# Reading a nanobody interface, one step at a time

The target is an ASCH domain-containing protein.

Target sequence: MKILHLTIKKKWFDLIASGKKTMEYRENKPYWQKRLLNGETPKVFNFVRFKNGYGNVPVMDVEFKGITFTNPTWCIPANGEIITGSTIVVKLGMVLNINVPGA

Starting nanobody, numbered sequentially along the chain: QVQLVESGGGLVQAGGSLRLSCAASGSISGFIGVGWYRQAPGKQRELVAAIDFEGDTQYADSVKGRFTISRDNAKNTVYLQMNSLKPGDTAVYYCNLEVERDGKLYRYWGQGTQVTVSS

Modelled complex:
Amino acid sequence: MKILHLTIKKKWFDLIASGKKTMEYRENKPYWQKRLLNGETPKVFNFVRFKNGYGNVPVMDVEFKGITFTNPTWCIPANGEIITGSTIVVKLGMVLNINVPGA
Amino acid sequence: QVQLVESGGGLVQAGGSLRLSCAASGSISGFIGVGWYRQAPGKQRELVAAIDFEGDTQYADSVKGRFTISRDNAKNTVYLQMNSLKPGDTAVYYCNLEVERDGKLYRYWGQGTQVTVSS
């Protein structure tokens, strides 16, 4: 089983959990190329696991719907997220589960 | 395979300072973050400070304002600067490295370094 592990801020975590955010964006730079691609070919994962920090923090599993690319001059999705330039896009599906420590 | 070596521990008087180092050897691909944990006798291991791949930091409430975590990517080393040390900071300090490769999360632990703060 292959899981894409991503750490995100609370704002984006909550938007994904509510279904209002269905795309995750990463700069098309060497770090993310190594994490998301085999050379130029997108990797395939069973699902995405989002963590709201490091250690014992809220965790959410979301369907993985593939990886694509975009290269906008600018883009401000309705959720206020700003993206520009060569960008790797992780497409998200259904929220599969959420585990919040102490809840 | 990754090996972590902690250093910089020792005996220090209350109010003093120490700088811990966590040096990683081996190939590090898919770096997620490094956390410093501590464990005092009879207590559970607790997260003290963490730094992720973007440089964002996280601190336990008990050390905020006194401890600073930093990273030197060129040396594959993470530091914990500990100022204004208190006897309650006495513990074995461990570094923990998290990396992700092809959908698998790997955690590596150092052997620990003792910090003892005398009153």
């Amino acid at each position: 089983m292959k899981i894409l592990h991503l750490t995100i801020k609370k704002k984006w975590f909550d938007l994904i959990a509510s279904g209002k955010k269905t795309m995750e964006y990463r700069e098309n730079k060497p770090y993310w190329q190594k994490r998301l691609l085999n050379g130029e070919t997108p990797k395939v994962f069973n699902f995405v696991r989002f963590k709201n920090g490091y250690g014992n923090v809220p965790v959410m599993d979301v369907e993985f719907k593939g990886i694509t690319f975009t290269n906008p001059t600018w883009c401000i999705p309705a959720n206020g997220e700003i993206i520009t330039g060569s960008t790797i896009v992780v497409k998200l599906g259904m929220v599969l589960n959420i585990n919040v420590p102490g809840a | 395979q990754v090996q972590l070596v902690e250093s910089g521990g020792g005996l220090v008087q209350a109010g003093g300072s120490l700088r811990l180092s966590c040096a990683a050897s081996g190939s590090i691909s898919g770096f997620i973050g490094v956390g410093w944990y501590r464990q005092a006798p009879g207590k559970q291991r607790e997260l003290v400070a963490a730094i992720d791949f973007e440089g964002d930091t996280q601190y336990a409430d008990s050390v905020k304002g006194r401890f600073t975590i930093s990273r030197d990517n060129a040396k594959n080393t993470v530091y914990l600067q500990m100022n204004s040390l208190k006897p309650g900071d006495t513990a074995v300090y461990y570094c923990n490295l998290e990396v992700e490769r092809d959908g698998k999360l790997y955690r590596y632990w150092g052997q620990g370094t003792q910090v003892t703060v005398s009153s």

Every structure here, and every gain, loss or tie, is a computational estimate rather than a measurement.

## 1. D56A/E98L

Problem: How does the nanobody fare with D56A/E98L, in CDR2 and CDR3?

Solution: It comes out behind in the prediction. In the starting design, binder Asp56 forms a salt bridge with target Lys9, while Glu98 pairs with target Lys51 and rests against target Tyr54. Alanine and leucine can make neither charge pair, which may explain the loss, though the variant cannot be placed reliably. The start remains the working design.

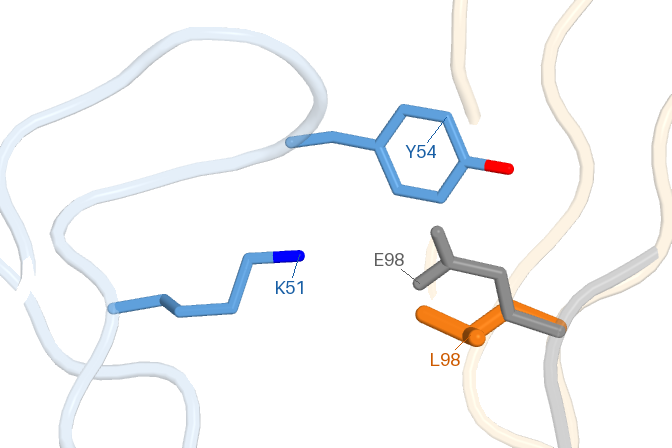
E98L beside target Lys51 and Tyr54, with the variant laid onto the earlier pose; in close-ups the old side chain is gray, the new one orange and the target blue. Only one of the repeated predictions is pictured each time, with dashes for its possible hydrogen bonds; some don't hold up in repeat predictions, and the text doesn't count them.

## 2. G33D/Q58E/G103D

Problem: What does G33D/Q58E/G103D, one acid in each CDR, do?

Solution: Predicted binding is reduced. Before the change, binder Gly33 grazes target Tyr54, Gln58 lies against that residue and hydrogen-bonds to its backbone, and Gly103 makes a backbone hydrogen bond with target Ile3. Replacing glycine adds bulk and restricts the backbone, and glutamate lacks glutamine's donor group. Any of these could matter, but the model offers no dependable pose to tell.

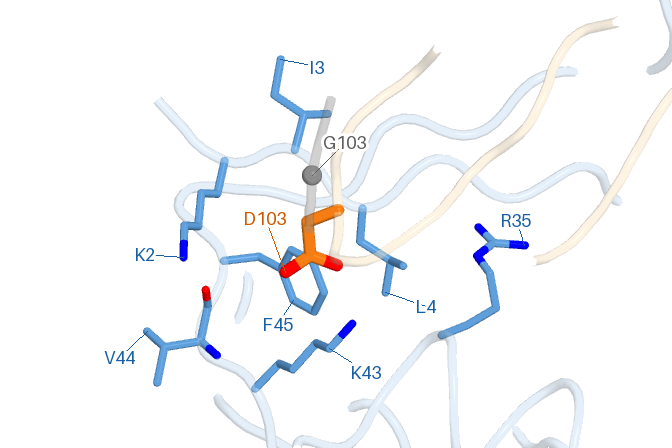
G103D near target Lys2, Ile3 and Leu4, with the variant laid onto the earlier pose.

## 3. E100D

Problem: What happens when E100D shortens a CDR3 acid by one carbon?

Solution: The calculation disfavors it. Binder Glu100 lies against target His5 and Arg35 and forms a salt bridge with the arginine. Aspartate keeps the charge but has less reach, which may matter in this version of the nanobody. The variant's placement is too uncertain to check.

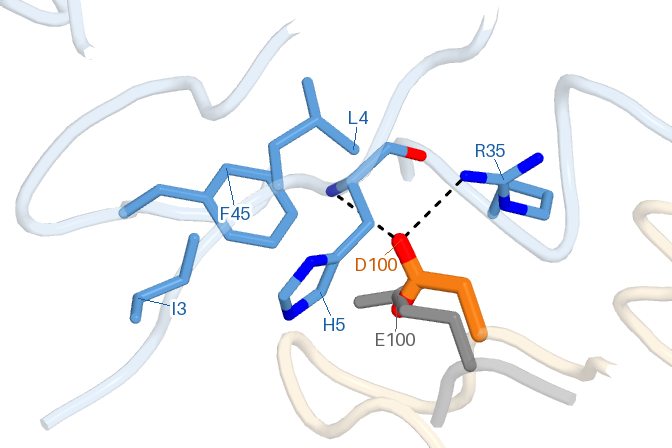
E100D with target Ile3, Leu4, His5 and Arg35.

## 4. I32L

Problem: Does I32L, a swap between isomers in CDR1, make a difference?

Solution: The modelled interface improves. Binder Ile32 only brushes target His5, Thr7, Tyr31 and Arg35, and Leu32 is just as light, no longer reaching Thr7. The gain appears elsewhere, as binder Glu100 picks up a hydrogen bond to the backbone of target His5. Moving the side chain's branch point outward may let the neighboring loop settle better. I32L joins the working design.

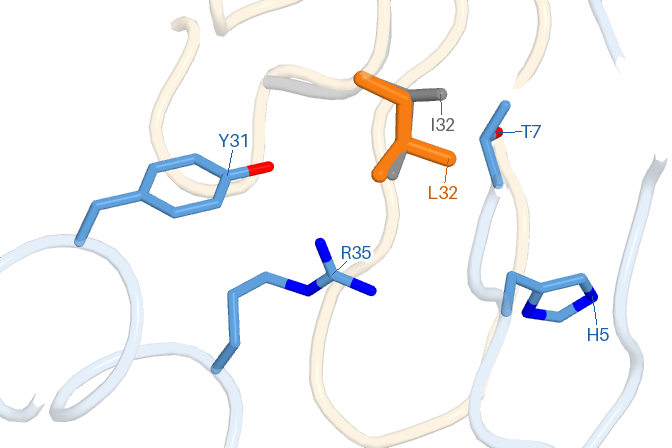
I32L with target His5, Thr7, Tyr31 and Arg35.

## 5. F53Y/E100D/K104D

Problem: What comes of F53Y/E100D/K104D, spanning CDR2 and CDR3?

Solution: The variant falls behind the working design in the prediction. Binder Tyr53 keeps the phenylalanine's contacts with target Tyr31 and Trp32, and also meets target Thr7, hydrogen-bonding to its backbone. Asp100 retains the glutamate's contacts and adds another hydrogen bond to target His5. Asp104 forms a salt bridge with target Lys2, where the lysine merely skimmed target Ile3. These plausible contacts do not explain the loss.

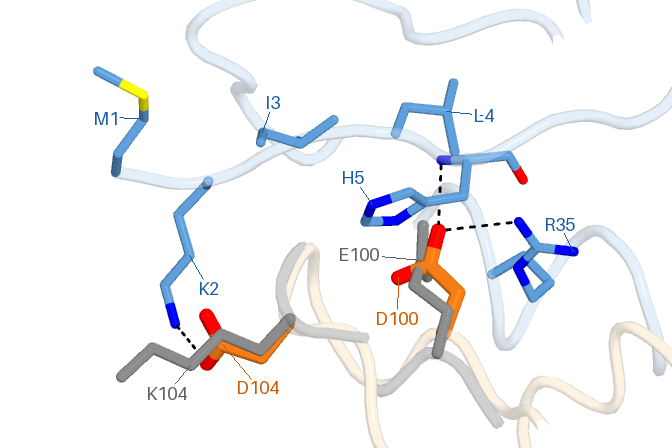
E100D and K104D with target Lys2, Ile3, His5 and Arg35.

## 6. E100D/K104D

Problem: How does E100D/K104D perform with binder Phe53 left in place?

Solution: The modelled interface deteriorates sharply. Binder Asp100 keeps the salt bridge to target Arg35 but otherwise loses close contact with it, and Asp104 only grazes target His5. Binder Gly103 loses its backbone bond to target Ile3, and Gln58 stops leaning on target Tyr54. New contacts from binder Ser29, Leu32 and Tyr37 apparently do not compensate. Step 5 differs only by F53Y and loses less, suggesting that the tyrosine helps.

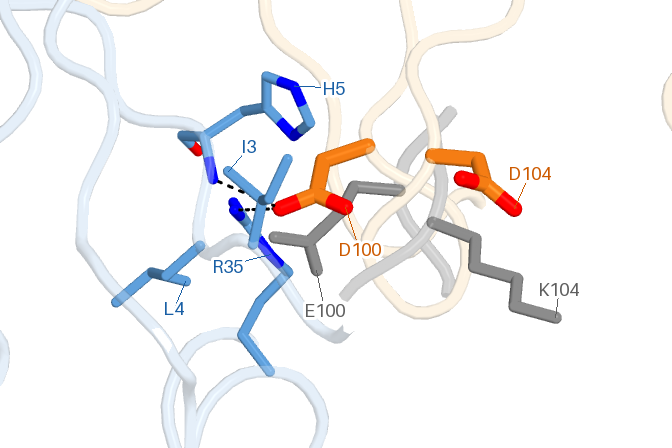
E100D and K104D with target Ile3, Leu4, His5 and Arg35.

## 7. F31L/E100D

Problem: What if E100D is paired with a CDR1 replacement, as F31L/E100D?

Solution: Predicted binding is greatly reduced, and no trustworthy pose emerges. Binder Phe31 hydrogen-bonds to target Tyr31 through its backbone, which leucine could do in principle, although the ring might help shape the loop. The shorter acid at binder position 100 may also disturb the grip on target His5 and Arg35. The two effects cannot be separated.

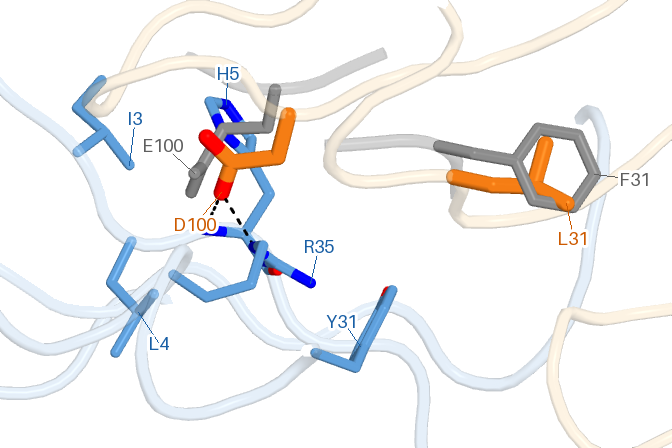
E100D and F31L with target His5, Tyr31 and Arg35.

## 8. D52L/V99L/E100D

Problem: Where does D52L/V99L/E100D, in CDR2 and CDR3, leave the design?

Solution: It comes out ahead in the prediction. Binder Asp52 has no consistent target contact, whereas Leu52 nestles against target Thr7 and Tyr54, whose methyl group and ring suit a nonpolar neighbor. Position 99 makes no lasting contact as either valine or leucine. Asp100 keeps the glutamate's interactions and adds a hydrogen bond to target His5.

The new leucine contact is an appealing explanation, but no variant isolates it. Given the earlier losses with E100D, its effect seems to depend on its surroundings. All three replacements enter the working design.

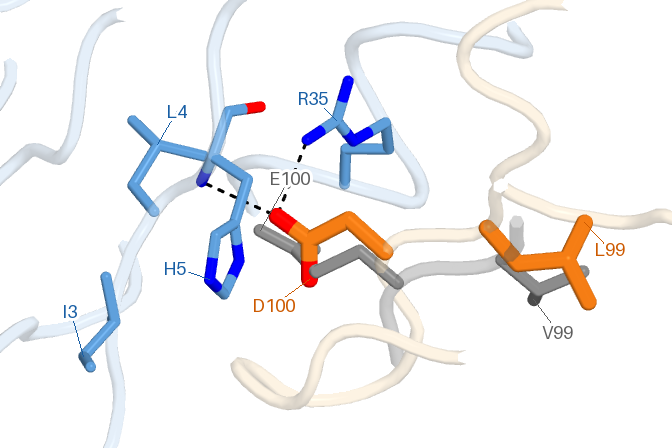
E100D and V99L with target Ile3, Leu4, His5 and Arg35.

## 9. S29Y/G30D/L105N

Problem: What is the effect of S29Y/G30D/L105N, in CDR1 and CDR3?

Solution: The combination is disfavored by the calculation. Binder Tyr29 rests against target Lys34, giving up the serine's hydrogen bond to it. Asp30, like the glycine, only skims target Tyr31 and Arg35. Asn105 still meets target His5, but with a more polar surface than leucine. Binder Gly35 also loses its backbone hydrogen bond to target Tyr54, so the cost may lie partly away from the replaced residues.

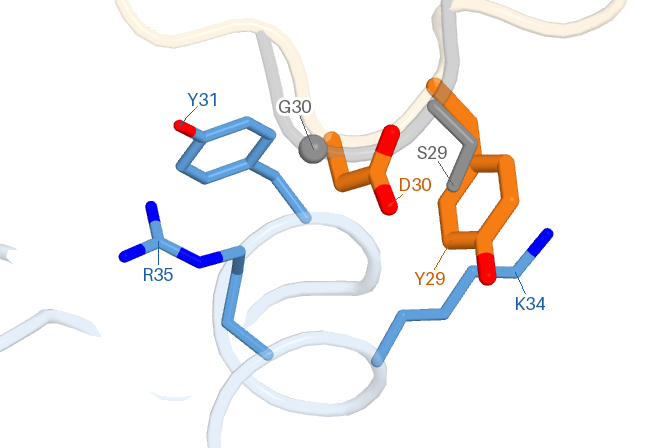
S29Y and G30D with target Tyr31, Lys34 and Arg35.

## 10. L32H/L99V

Problem: How does L32H/L99V, which restores the starting valine in CDR3, compare?

Solution: Predicted binding is reduced. Where binder Leu32 makes only glancing contacts, His32 presses against target Leu6 and Thr7 and hydrogen-bonds to the threonine. Binder Glu54 gains a salt bridge with target Arg26, and position 99 still has no regular partner. The contacts do not account for the result, though either leucine might be supporting the nanobody's own loops.

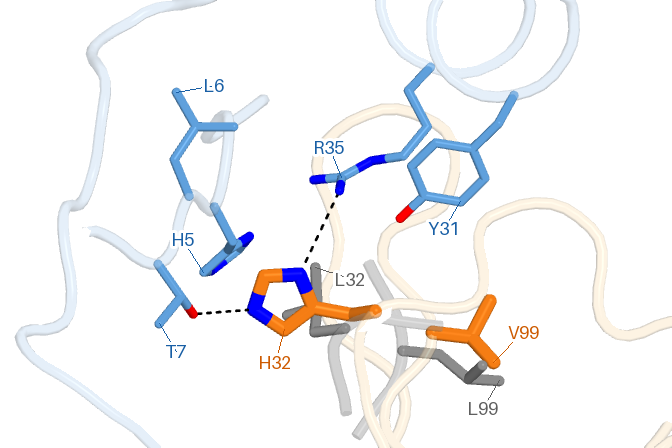
L32H and L99V with target His5, Leu6, Thr7, Tyr31 and Arg35.

## 11. K104D

Problem: What does the CDR3 charge reversal K104D do by itself?

Solution: Predicted binding is essentially unchanged. Binder Lys104 brushes target Ile3 and His5, while Asp104 forms a salt bridge with target Lys2. Binder Asp102 adds a backbone hydrogen bond involving that lysine, and Gln58 meets target Gly53. Charge pairs near a flexible chain end often yield little because water competes for both partners, which may apply here. The working design keeps Lys104.

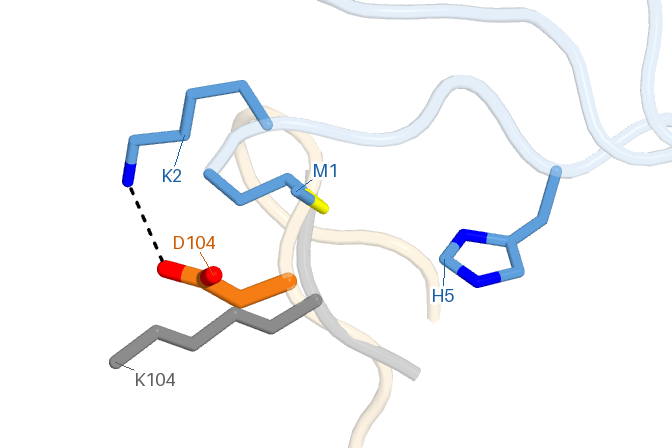
K104D with target Met1, Lys2 and His5.

## 12. F53Y/D56Q

Problem: What follows from F53Y/D56Q, both in CDR2?

Solution: The calculation favors the pair. In the working design, binder Phe53 lies against target Tyr31, while Tyr53 engages both Tyr31 and Trp32, an aromatic patch well suited to a ring. Gln56 gives up the aspartate's salt bridge and only just reaches target Lys9, so that charge pair appears dispensable here. A benefit from tyrosine would agree with steps 5 and 6, although this step cannot divide the credit. Both replacements are carried forward.

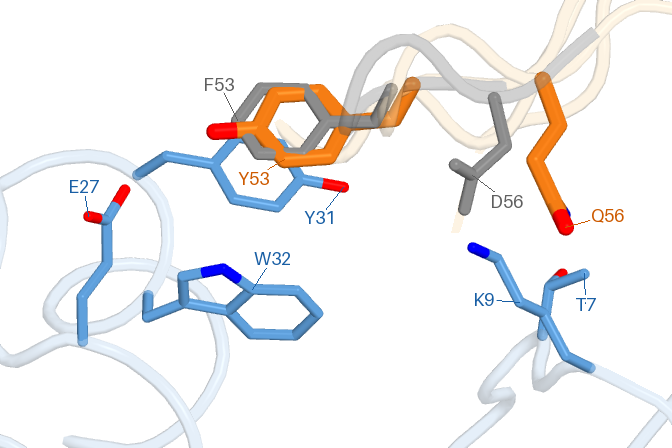
F53Y and D56Q with target Thr7, Lys9, Tyr31 and Trp32.

## 13. G30N/G35L/Q58N

Problem: How does the design respond to G30N/G35L/Q58N, in CDR1 and CDR2?

Solution: It drops far behind in the prediction, with no reliable placement on the target. Binder Gly30 is peripheral, but Gly35 and Gln58 both hydrogen-bond with target Tyr54. Leucine at position 35 could crowd that ring, and the shorter asparagine at 58 could fall short of the target's backbone.

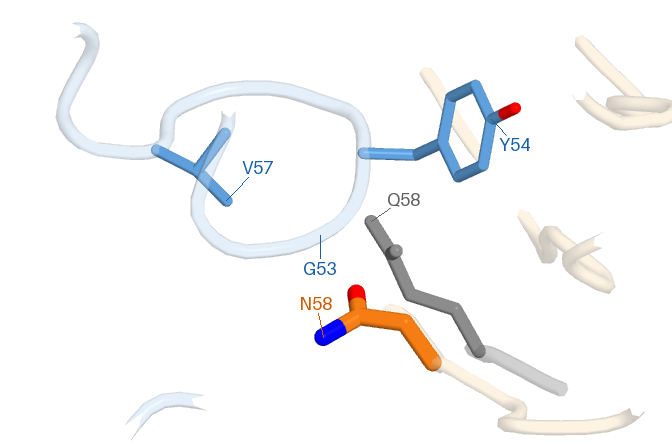
Q58N with target Gly53, Tyr54 and Val57.

## 14. F31M/D102G

Problem: What does F31M/D102G, in CDR1 and CDR3, bring?

Solution: The modelled interface deteriorates. Binder Met31 preserves the backbone hydrogen bond to target Tyr31. Gly102, however, loses the aspartate's salt bridge with target Lys43 and makes only faint contact with target Lys2. That missing charge pair is the most visible suspect, though losing the Phe31 ring could contribute.

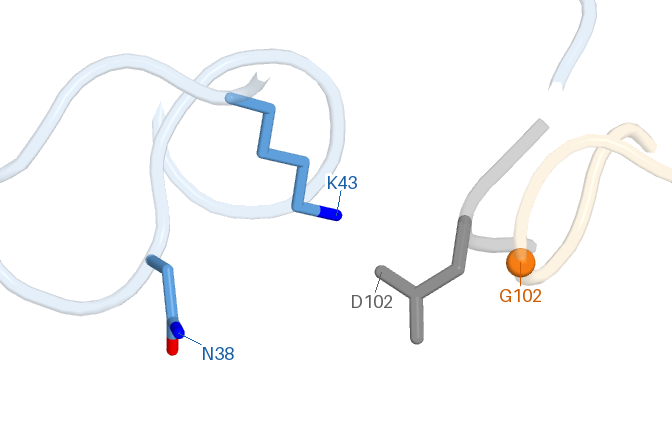
D102G with target Asn38 and Lys43.

## 15. L52P/L105I

Problem: What happens with L52P/L105I, which changes a leucine in both CDR2 and CDR3?

Solution: The calculation strongly disfavors it. Binder Pro52 still touches target Thr7 but meets Gly53 in place of Tyr54, while Ile105 stays against target His5. Binder Leu32, Tyr53 and Glu54 gain contacts with target His5, Trp32 and Thr7, respectively. Proline's short, rigid ring may reshape CDR2 and leave target Tyr54 less covered, but a cost from the isoleucine cannot be excluded.

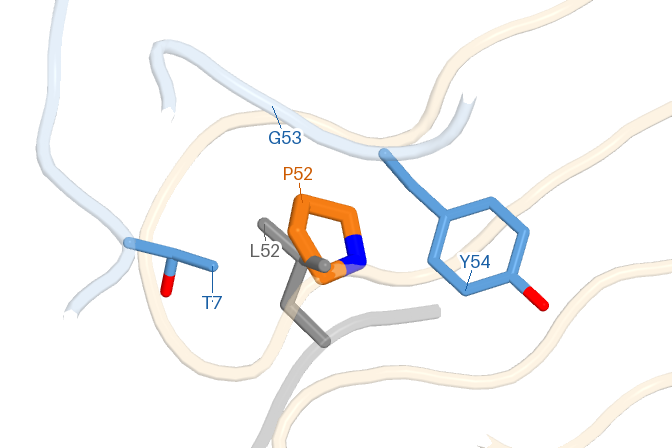
L52P with target Thr7, Gly53 and Tyr54.

## 16. G35Y/E54K/D100S

Problem: How does G35Y/E54K/D100S, one replacement per CDR, turn out?

Solution: Predicted binding falls steeply, and the pose becomes uncertain. A tyrosine replacing binder Gly35 may intrude on the space for target Tyr54. Serine at 100 cannot keep the aspartate's salt bridge with target Arg35. Binder Glu54 only grazes target Thr7 and Trp32, but lysine there adds positive charge near an already basic surface. All three are plausible liabilities.

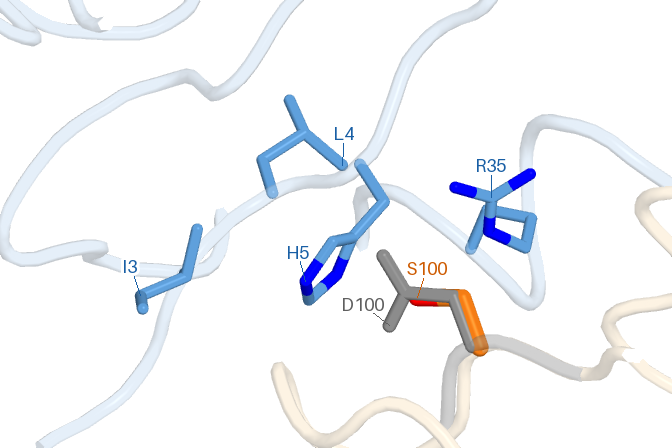
D100S near target His5 and Arg35, with the variant laid onto the earlier pose.

## 17. N96K/L97R

Problem: What do two basic residues at the base of CDR3, N96K/L97R, do?

Solution: The variant comes out behind in the prediction. Binder Lys96 keeps the backbone hydrogen bond to target Tyr54 and lies against it, but loses the asparagine's additional hydrogen bond. Arg97 drops the leucine's slight contact with the same tyrosine. Binder Glu98 also loses its salt bridge with target Lys51, perhaps because the added positive charges distract the acid or repel the lysine.

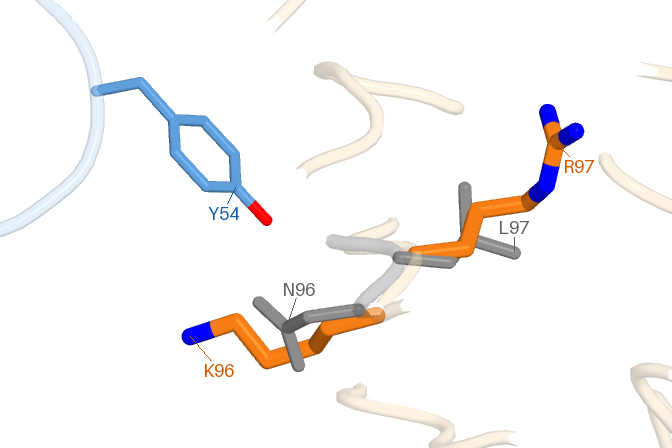
N96K and L97R with target Tyr54.

## 18. S29G/G35E

Problem: What is the result of S29G/G35E, both in CDR1?

Solution: The modelled interface deteriorates badly, and no convincing pose is found. Glycine removes the side chain with which binder Ser29 touches target Lys34, and glutamate puts bulk and charge beside target Tyr54. Leucine, tyrosine and glutamate at binder position 35 all accompany large losses, suggesting a lack of room, although none is tested alone.

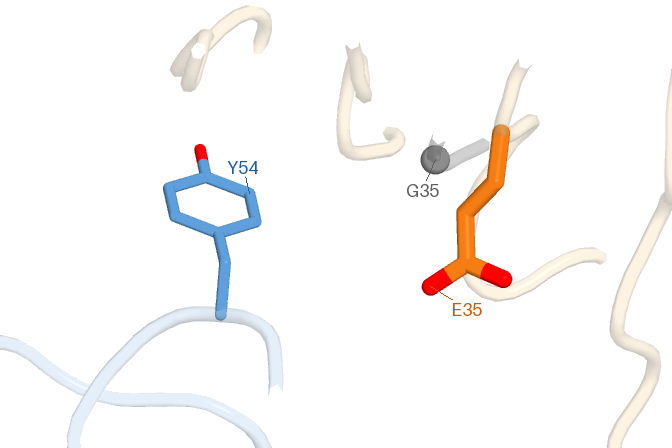
G35E with target Tyr54.

## 19. L97F/D102T

Problem: How does L97F/D102T, within CDR3, measure up?

Solution: Predicted binding is reduced. Binder Phe97, despite its size, touches target Tyr54 as lightly as the leucine does. Thr102 rests against target Lys2 and hydrogen-bonds to target Lys43, replacing the aspartate's salt bridge. Together with step 14, this hints that a negative charge suits the position, though both tests include a second replacement.

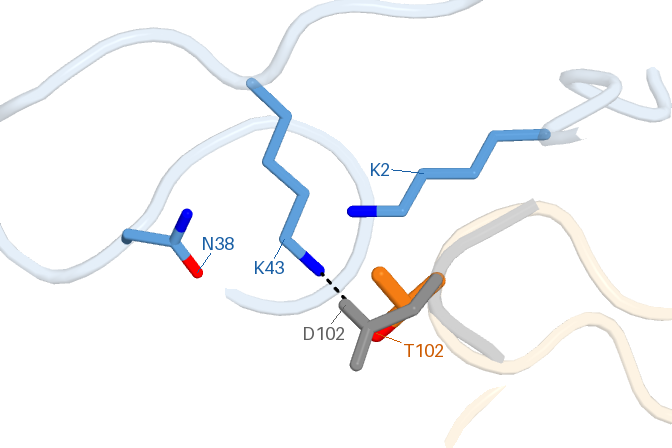
D102T with target Lys2, Asn38 and Lys43.

## What the predictions favor

The best design is the working design from step 12, carrying I32L/D52L/F53Y/D56Q/V99L/E100D. It comes out far ahead of the start in the prediction, with a confidently modelled interface.

Final sequence: QVQLVESGGGLVQAGGSLRLSCAASGSISGFLGVGWYRQAPGKQRELVAAILYEGQTQYADSVKGRFTISRDNAKNTVYLQMNSLKPGDTAVYYCNLELDRDGKLYRYWGQGTQVTVSS

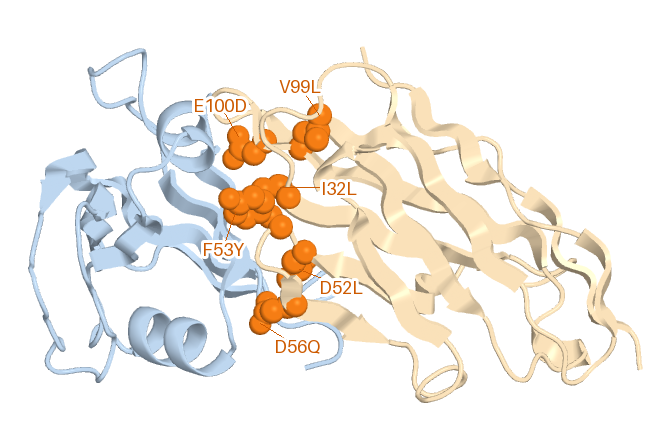
The whole final complex, with the target pale blue, the binder pale orange and side chains that differ from the start as orange spheres.

The modelled interface centers on target Tyr54. Binder Tyr37, Leu47, Ala50, Leu52, Gln58 and Glu98 surround it, while Gly35, Gln58 and Asn96 supply hydrogen bonds. The predictions favor keeping this pocket intact, with glycine at 35, a nonpolar leucine at 52 and amides at 58 and 96. Nearby, tyrosine at binder position 53 suits target Tyr31 and Trp32, and leucine is preferred to isoleucine at 32, probably for indirect reasons.

Along CDR3, the calculation favors acids at 98, 100 and 102, facing target Lys51, Arg35 and Lys43. Aspartate at 100 appears in an improvement only alongside Leu52 and Leu99. Binder Gly103 bonds to the backbone of target Ile3, and Leu105 covers target His5.

The predictions argue against bulk at binder position 35, proline at 52, positive charges at 96 and 97, and removal of the CDR3 acids, though this evidence comes from combined replacements. They show no need for salt bridges to target Lys2 or Lys9, and several variants gain contacts yet fall behind, so each new contact is best judged by its effect on the whole modelled interface.